The target is a DUF3168 domain-containing protein from an unclassified Arthrobacter.

Target sequence: MSDALVFPSSRAGLFALIDGTVHEGEPVTACYHLQVDSSASLQGPFPLVHIHGRGGTQGFIDRVERRTIDVYAEGEKAERVLQSITAFICGANIDTPAGFFDSITCDGTPEETDYPSDTLNQATATFMITARPIN

Starting nanobody, numbered sequentially along its chain: DVQLQASGGGSVQAGGSLRLSCVASQNISIFLSLGWYRQVPGSQRERVALIFKKELYYAGSVEGRFTISRDNAKNSIYLQMNNLKPEDSAVYYCRARGFGDYWGQGTQVTVSS

Predicted structure:
């Protein structure tokens, strides 16, 4: 029998920090899974914030998780919204309903990436989330 | 830059009540979270009460006795503390976090038996 360490969910923490918050004058919608409409186009509302990614390291008393955040929006809005989100969530000693995180840092600057759409652009950034066990 | 000024601390007998106030130099409606924390010398600060977006959260040791609230028109955050116990004695700090992370200077609460 082993006593497994339990950590707060970084995905749920990021969701709580981001969903419904206002960036560049727009409320954003967070999701874990992308969905498409009947025309196979990405389903909104936009700006849409996709929280995903895995990986990281686990030490004796802490865990560092890597999460990727994509923003989908029209024109240059995707990058500006992601830049605003990055400034908003990064920091130390972060309380969320999903738990306490020692830090959230951006592992690089947000960048617009190629997305095959006439109307939408995508911006992507990676974050490192550090937490201690809750047990 | 946002400045937070905490007040309302003092000495009170066990079973008594106090109301802490924290006045911000700017509009508090822009913050993601507003909270009260406390610290006993030699220990780490602990979260006492939190407004996260529109939801309220409390430490188990104060639930049912303490109430956090806000008044956006007065740029103020409050902590109503009822049925105080000696173990509630601490310096109480308000915090506002969003685009920035700001702490008040603290107000001492002392509860005697």
């Amino acid at each position: 029998m082993s006593d497994a360490l339990v950590f707060p969910s970084s995905r749920a923490g990021l969701f709580a920090l981001i969903d419904g918050t206002v960036h560049e004058g727009e409320p954003v919608t967070a999701c874990y899974h992308l969905q498409v409409d009947s025309s196979a186009s990405l389903q909104g509302p936009f700006p849409l914030v996709h929280i995903h990614g895995r990986g990281g390291t686990q030490g004796f008393i802490d865990r560092v998780e890597r999460r990727t955040i994509d923003v989908y929006a029209e024109g240059e809005k995707a990058e500006r919204v992601l830049q605003s989100i990055t400034a908003f969530i990064c920091g130390a000693n972060i309380d969320t309903p999903a738990g306490f995180f020692d830090s959230i840092t951006c592992d690089g600057t947000p960048e617009e990436t190629d997305y095959p759409s006439d109307t939408l652009n995508q911006a992507t950034a990676t974050f490192m989330i550090t937490a201690r066990p809750i047990n | 830059d946002v400045q937070l000024q905490a007040s309302g601390g003092g000495s009170v007998q066990a079973g008594g009540s106090l109301r802490l106030s924290c006045v911000a130099s700017q509009n508090i409606s822009i913050f993601l979270s507003l909270g009260w924390y406390r610290q006993v010398p030699g220990s780490q600060r602990e979260r006492v009460a939190l407004i996260f977006k529109k939801e309220l959260y409390y430490a188990g040791s104060v639930e049912g006795r303490f109430t956090i609230s806000r008044d956006n028109a007065k740029n103020s955050i409050y902590l109503q503390m009822n049925n105080l116990k000696p173990e509630d004695s601490a310096v109480y700090y308000c915090r506002a976090r969003g685009f920035g992370d700001y702490w008040g200077q603290g107000t001492q609460v002392t509860v005697s038996s």

All structures and binding outcomes here are predictions from modeling, not measurements.

Following Y57→S in CDR2, how does the binder compare with the starting design?

Prediction: It binds better, and the mutation is carried forward. Y57 rests against the target's P97, while serine has no steady partner. Elsewhere, the binder's R47 gains packing against target D95. Removing the bulky ring may let the binder settle more comfortably, though the lost contact cannot itself explain the gain.

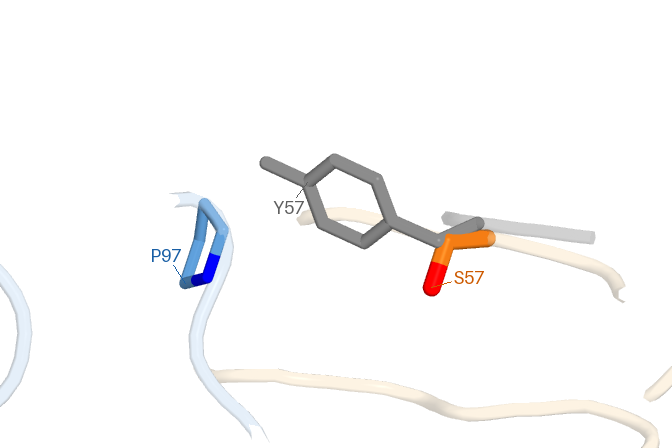
Y57→S near target P97, with the old side chain gray, the new one orange and target residues blue. Dashes in these pictures mark polar contacts in a single prediction; the text goes by what most predictions agree on, which may be fewer bonds.

Does the L32→D variant hold onto the target as well as the best design so far?

Prediction: No, it holds on far less well, and L32 stays. This CDR1 leucine lies against L17 and F88, both in target helices. With aspartate, no reliable bound arrangement emerges, probably because burying a charge against these hydrophobic side chains is costly.

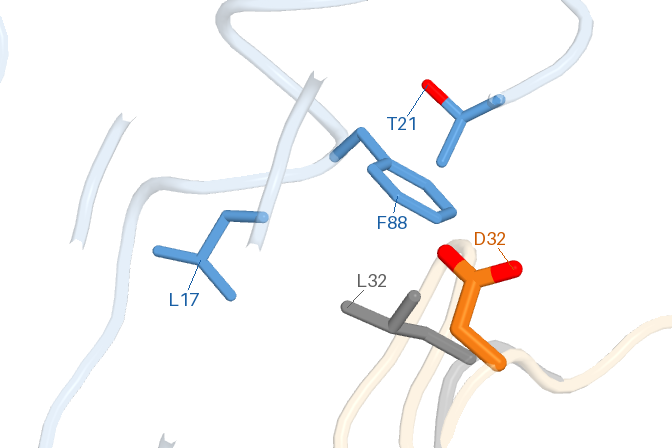
L32→D laid onto the earlier design's pose, with target L17, T21 and F88.

If we introduce D101→S, should we expect the binder to improve?

Prediction: No, expect a steep decline, so D101 is kept. This CDR3 aspartate only grazes the target's A92, yet the serine variant cannot be placed on the target with confidence. So faint a contact does not explain so large a loss.

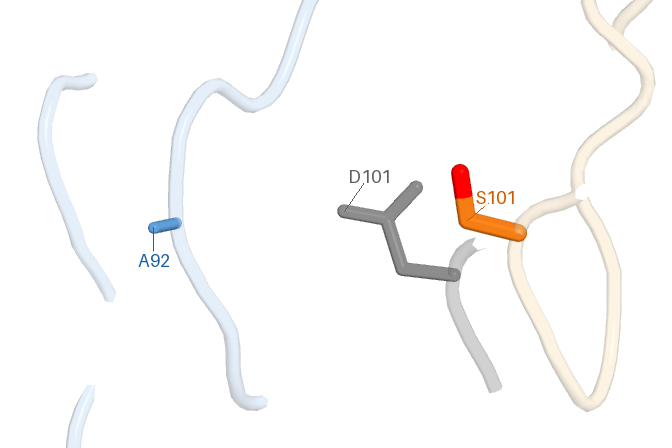
D101→S beside target A92.

After F99→I, how does binding compare with the best design so far?

Prediction: It is much weaker, and the mutation is dropped. F99, in CDR3, packs against the target's F88, whereas the isoleucine variant has no dependable pose. A shorter, branched side chain probably cannot replace the broad surface that one aromatic ring offers another.

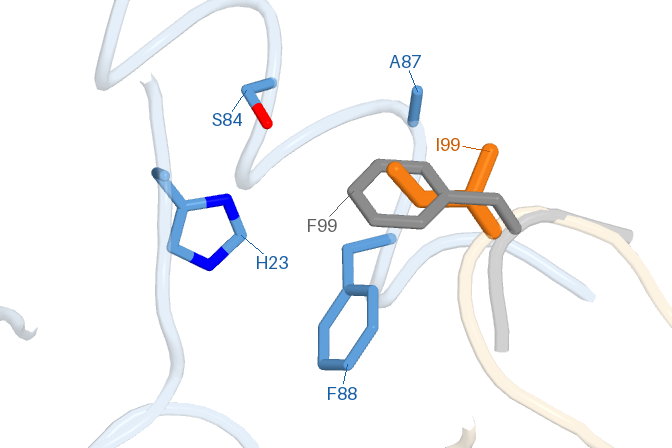
F99→I with target H23, S84, A87 and F88.

Does the binder keep its grip with L32→Y?

Prediction: No, its grip is far weaker, and leucine remains. Leucine's packing against target L17 and F88 gives way to an uncertain binding position. Tyrosine has plenty of nonpolar surface, but its long, hydroxyl-tipped side chain may be too large for this spot.

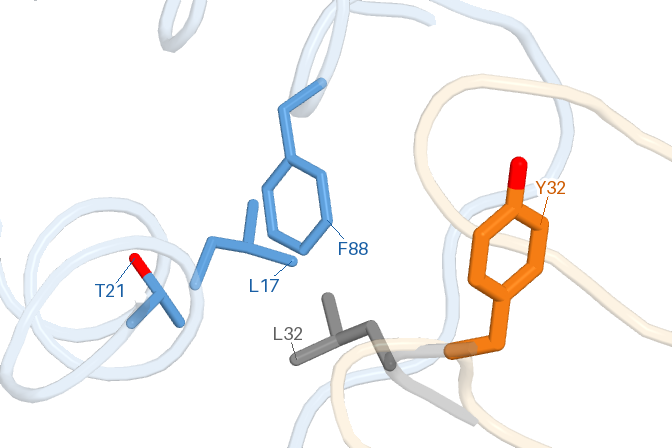
L32→Y superimposed on the earlier design's pose, near target L17, T21 and F88.

Should we expect an improvement from L50→H?

Prediction: No, expect much poorer binding, so L50 is retained. This CDR2 leucine just brushes the target's D95, and with histidine the model finds no convincing complex. Histidine can hydrogen-bond to aspartate, but its rigid, polar ring may fit badly here. The light original contact leaves the cause unclear.

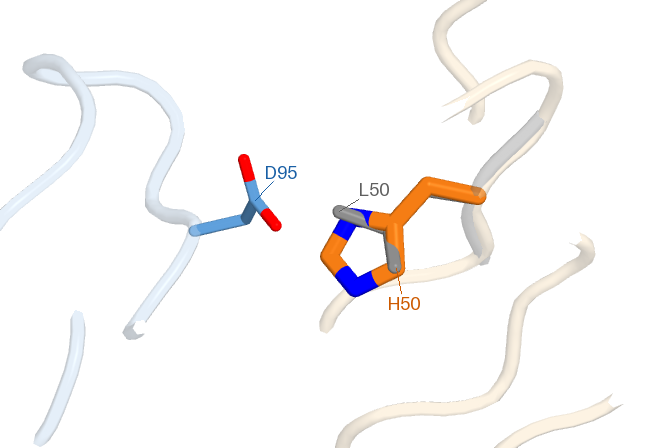
L50→H overlaid on the earlier design's pose, next to target D95.

Following F52→Y, how does the binder measure up to the best design so far?

Prediction: It binds far worse, and F52 stays. This CDR2 ring touches A16 and L17 in a target helix, as well as the target's T96 and P97. Tyrosine adds only a hydroxyl, yet the binder's placement becomes unreliable. The site may have neither room nor a hydrogen-bonding partner for that group.

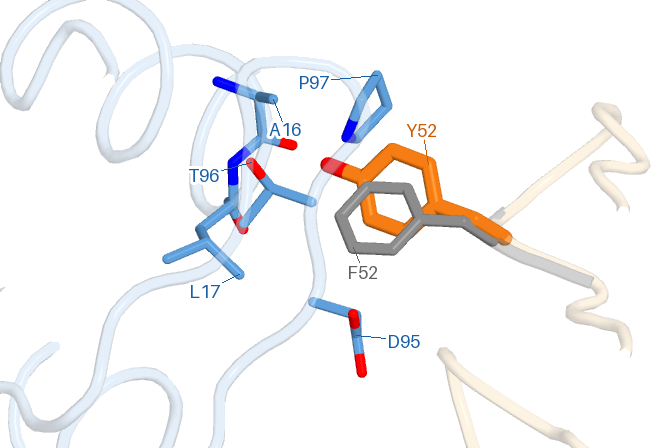
F52→Y laid onto the earlier design's pose, among target A16, L17, D95, T96 and P97.

Does the G98→E variant still hold on as well as before?

Prediction: No, it holds on much less well and is set aside. G98 makes only glancing contact with target F88, but it sits in CDR3 between R97 and F99, which both engage the target. Glutamate leaves the pose uncertain, perhaps because its side chain disturbs a loop shape that glycine allows.

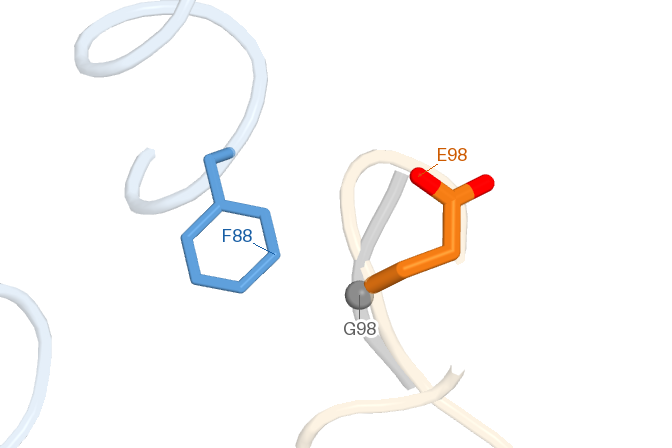
G98→E superimposed on the earlier design's pose, beside target F88.

If we introduce S57→I, should binding improve?

Prediction: Yes, a large improvement is expected, and this variant becomes the best design so far. Where serine has no lasting contact, isoleucine packs against the target's P97, and the binder's F99 also gains contact with target H23. Since the original tyrosine reaches P97 too, touching it is evidently not enough. Isoleucine may supply a nonpolar partner for the proline without the awkward bulk of an aromatic ring.

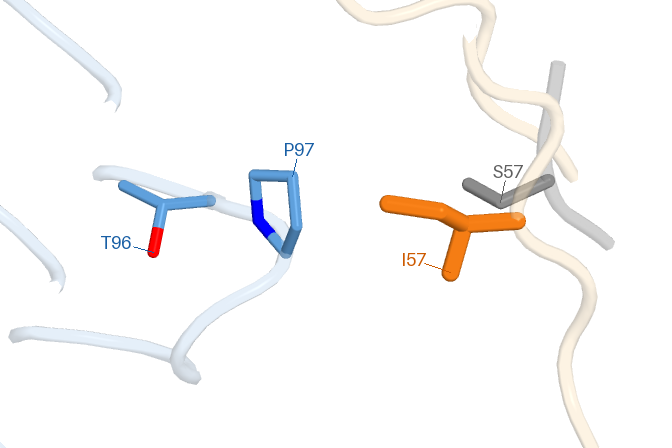
S57→I with target T96 and P97.

With D101→E, how does the binder compare with the best design so far?

Prediction: It binds far worse, so aspartate remains. Either acid only skims the target's A92. Elsewhere, binder F99 gains contact with target A87, while binder L50 loses the packing it now has against target D95. The charge is unchanged, which suggests that the extra length shifts how the binder sits.

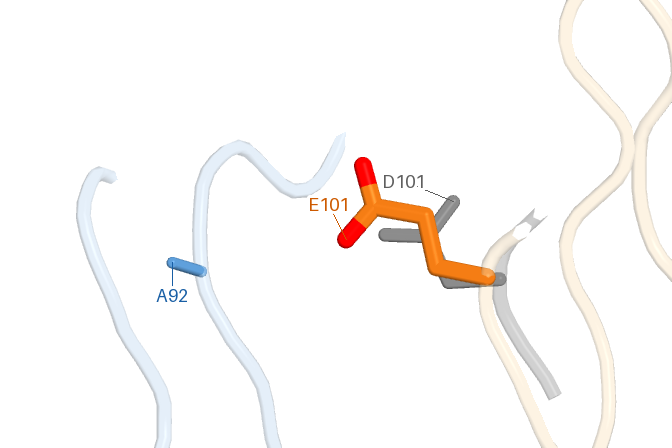
D101→E next to target A92.

Does the I57→A variant hold the target as firmly as before?

Prediction: No, its hold is far weaker, and I57 is kept. Isoleucine leans on the target's P97, but alanine makes no consistent contact. A methyl group seems too short, so this position appears to need reach as well as nonpolar character.

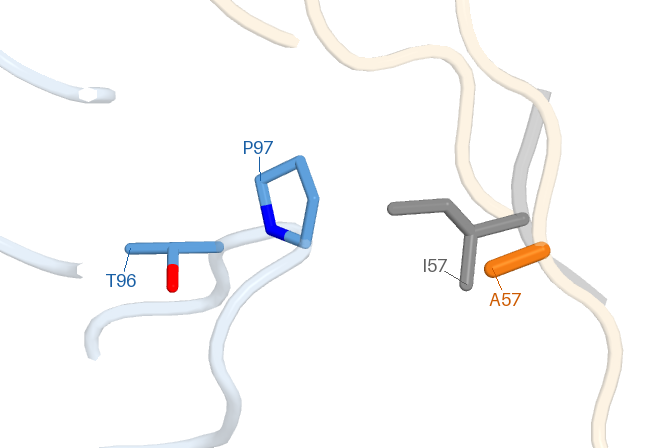
I57→A near target T96 and P97.

Would L50→I be expected to improve the binder?

Prediction: No, expect a decline, and leucine stays. L50 packs against the target's D95, which isoleucine hardly reaches, and binder F99 loses its contact with target H23. The two side chains are the same size, so branching closer to the backbone probably accounts for the poorer fit.

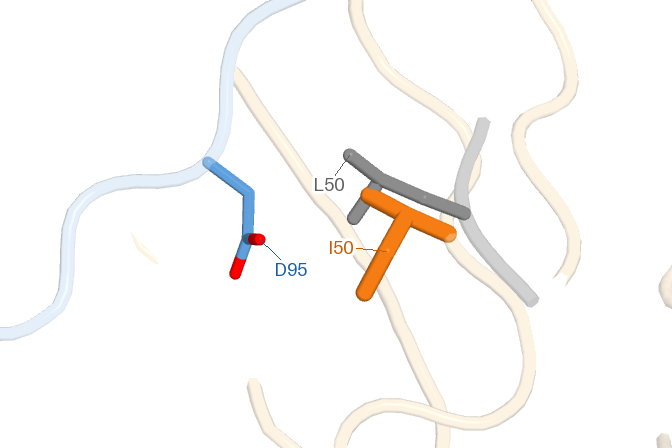
L50→I beside target D95.

Following L32→P, how does binding compare with the best design so far?

Prediction: It is far weaker, and the mutation is discarded. Leucine nestles against target L17 and F88, while the proline variant finds no trustworthy placement. Proline has less reach and restricts the backbone, so it may both uncover this patch and distort CDR1.

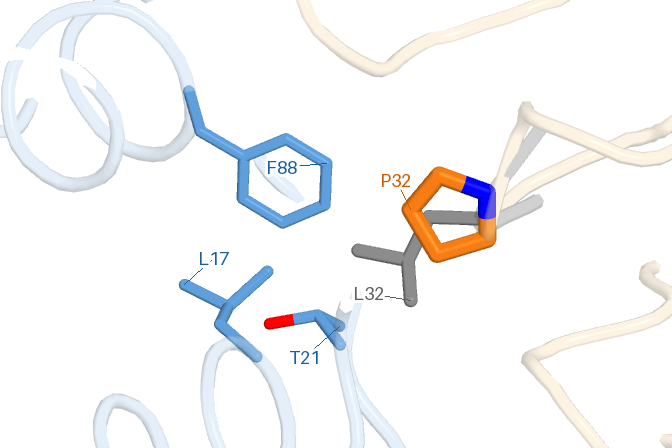
L32→P overlaid on the earlier design's pose, with target L17, T21 and F88.

Does the binder hold on just as well with G98→D?

Prediction: No, it holds on far less well, so glycine is retained. Like glycine, aspartate scarcely meets target F88, but contacts disappear elsewhere. The binder's R95 and R97 lose hydrogen bonds to the target backbone at A92 and I89, respectively, and binder L50 no longer packs against target D95. Making room for a side chain may push CDR3 out of alignment.

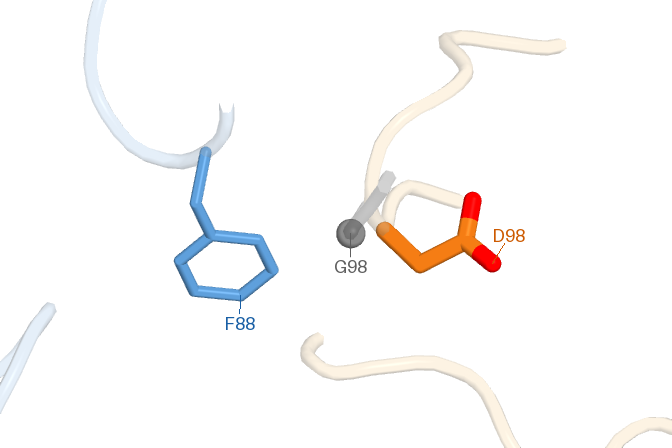
G98→D near target F88.

If we make F99→Y, should we expect better binding?

Prediction: No, expect it to weaken, and F99 stays. Tyrosine keeps the contact with target F88 and adds a hydrogen bond to the backbone of target V22, but gives up packing against target H23. The new bond may not repay the lost packing and the cost of taking a hydroxyl out of water.

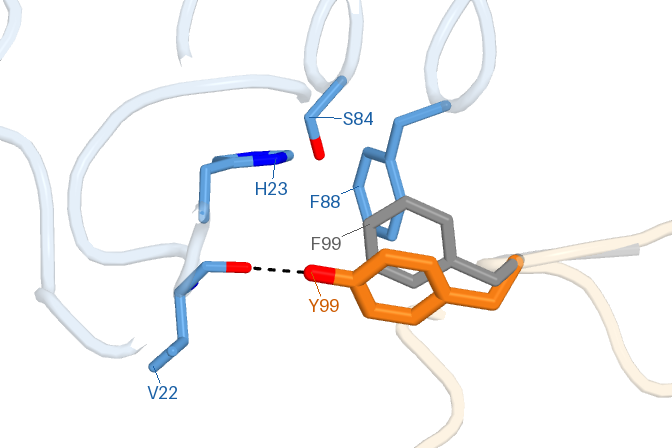
F99→Y among target V22, H23, S84 and F88.

After L32→I, how does the binder compare with the best design so far?

Prediction: It binds better, and the mutation is carried forward. Isoleucine meets the same target residues as leucine, L17 and F88, so the contacts alone do not explain the gain. Its branching may fit the patch more snugly or steady CDR1 while preserving size and hydrophobicity.

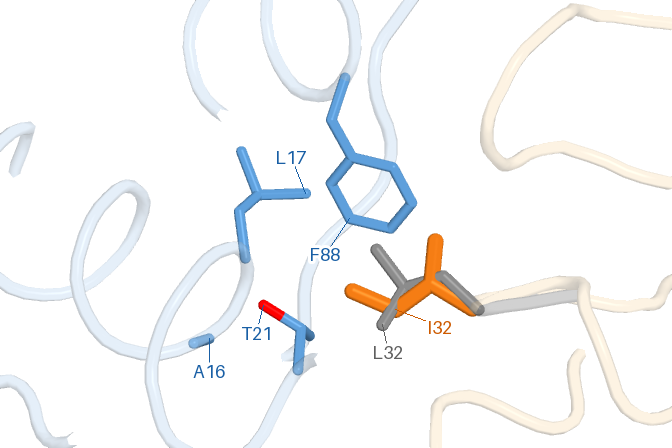
L32→I with target A16, L17, T21 and F88.

Does the G98→I variant keep as good a hold on the target as before?

Prediction: No, its hold is much poorer, and G98 remains. Glycine lightly touches target F88, and with isoleucine no bound position can be assigned confidently. Since a hydrophobic residue fares badly here, as glutamate and aspartate do, limited space or backbone geometry is a likelier cause than charge alone.

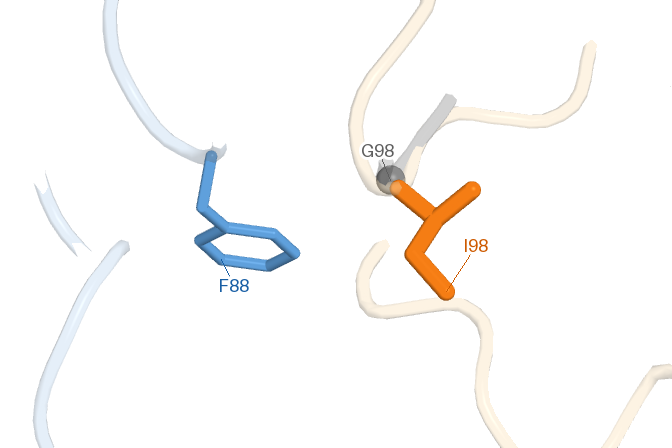
G98→I beside target F88.

Which design comes out best overall?

It carries L32→I + Y57→I, with position 57 reached by way of serine, and is predicted to bind far better than the starting nanobody. Its interface is modeled with confidence.

Final sequence: DVQLQASGGGSVQAGGSLRLSCVASQNISIFISLGWYRQVPGSQRERVALIFKKELIYAGSVEGRFTISRDNAKNSIYLQMNNLKPEDSAVYYCRARGFGDYWGQGTQVTVSS

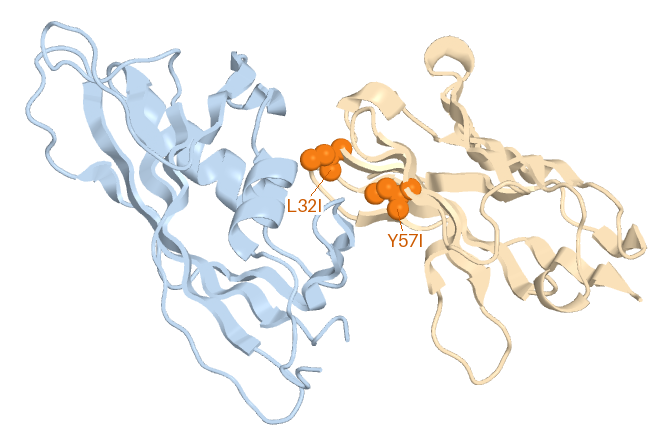
The whole final complex, with the target pale blue, the binder pale orange and the side chains from L32→I + Y57→I as orange spheres.

What does this target want from a binder?

The predictions favor closely fitted nonpolar side chains over the target's L17, F88 and P97. At binder position 32, isoleucine does best against L17 and F88, followed by leucine. At position 57, isoleucine is the preferred partner for P97, which binder E55 also touches in the final model. Phenylalanine is favored at 52, where it spans target A16, L17, T96 and P97, and at 99, where it meets target H23 and F88.

Polar contacts complete the modeled interface. Binder Y37 hydrogen-bonds to target D95, and binder R47 forms a salt bridge with the same aspartate. The binder also hydrogen-bonds to the target backbone, from K53 to A16 and D19, from R95 to N93, and from R97 to I89 and C90. No variant changes these binder residues, so their individual contributions are untested.

The predictions also favor keeping the binder's L50, G98 and D101, however modest their direct contacts look. They argue against aspartate, tyrosine or proline at 32, very small residues or tyrosine at 57, an added hydroxyl at 52 or 99, isoleucine in place of the ring at 99, and acidic or bulky side chains at 98. Even similar residues need judging site by site, since replacing leucine with isoleucine is predicted to help at 32 and hurt at 50.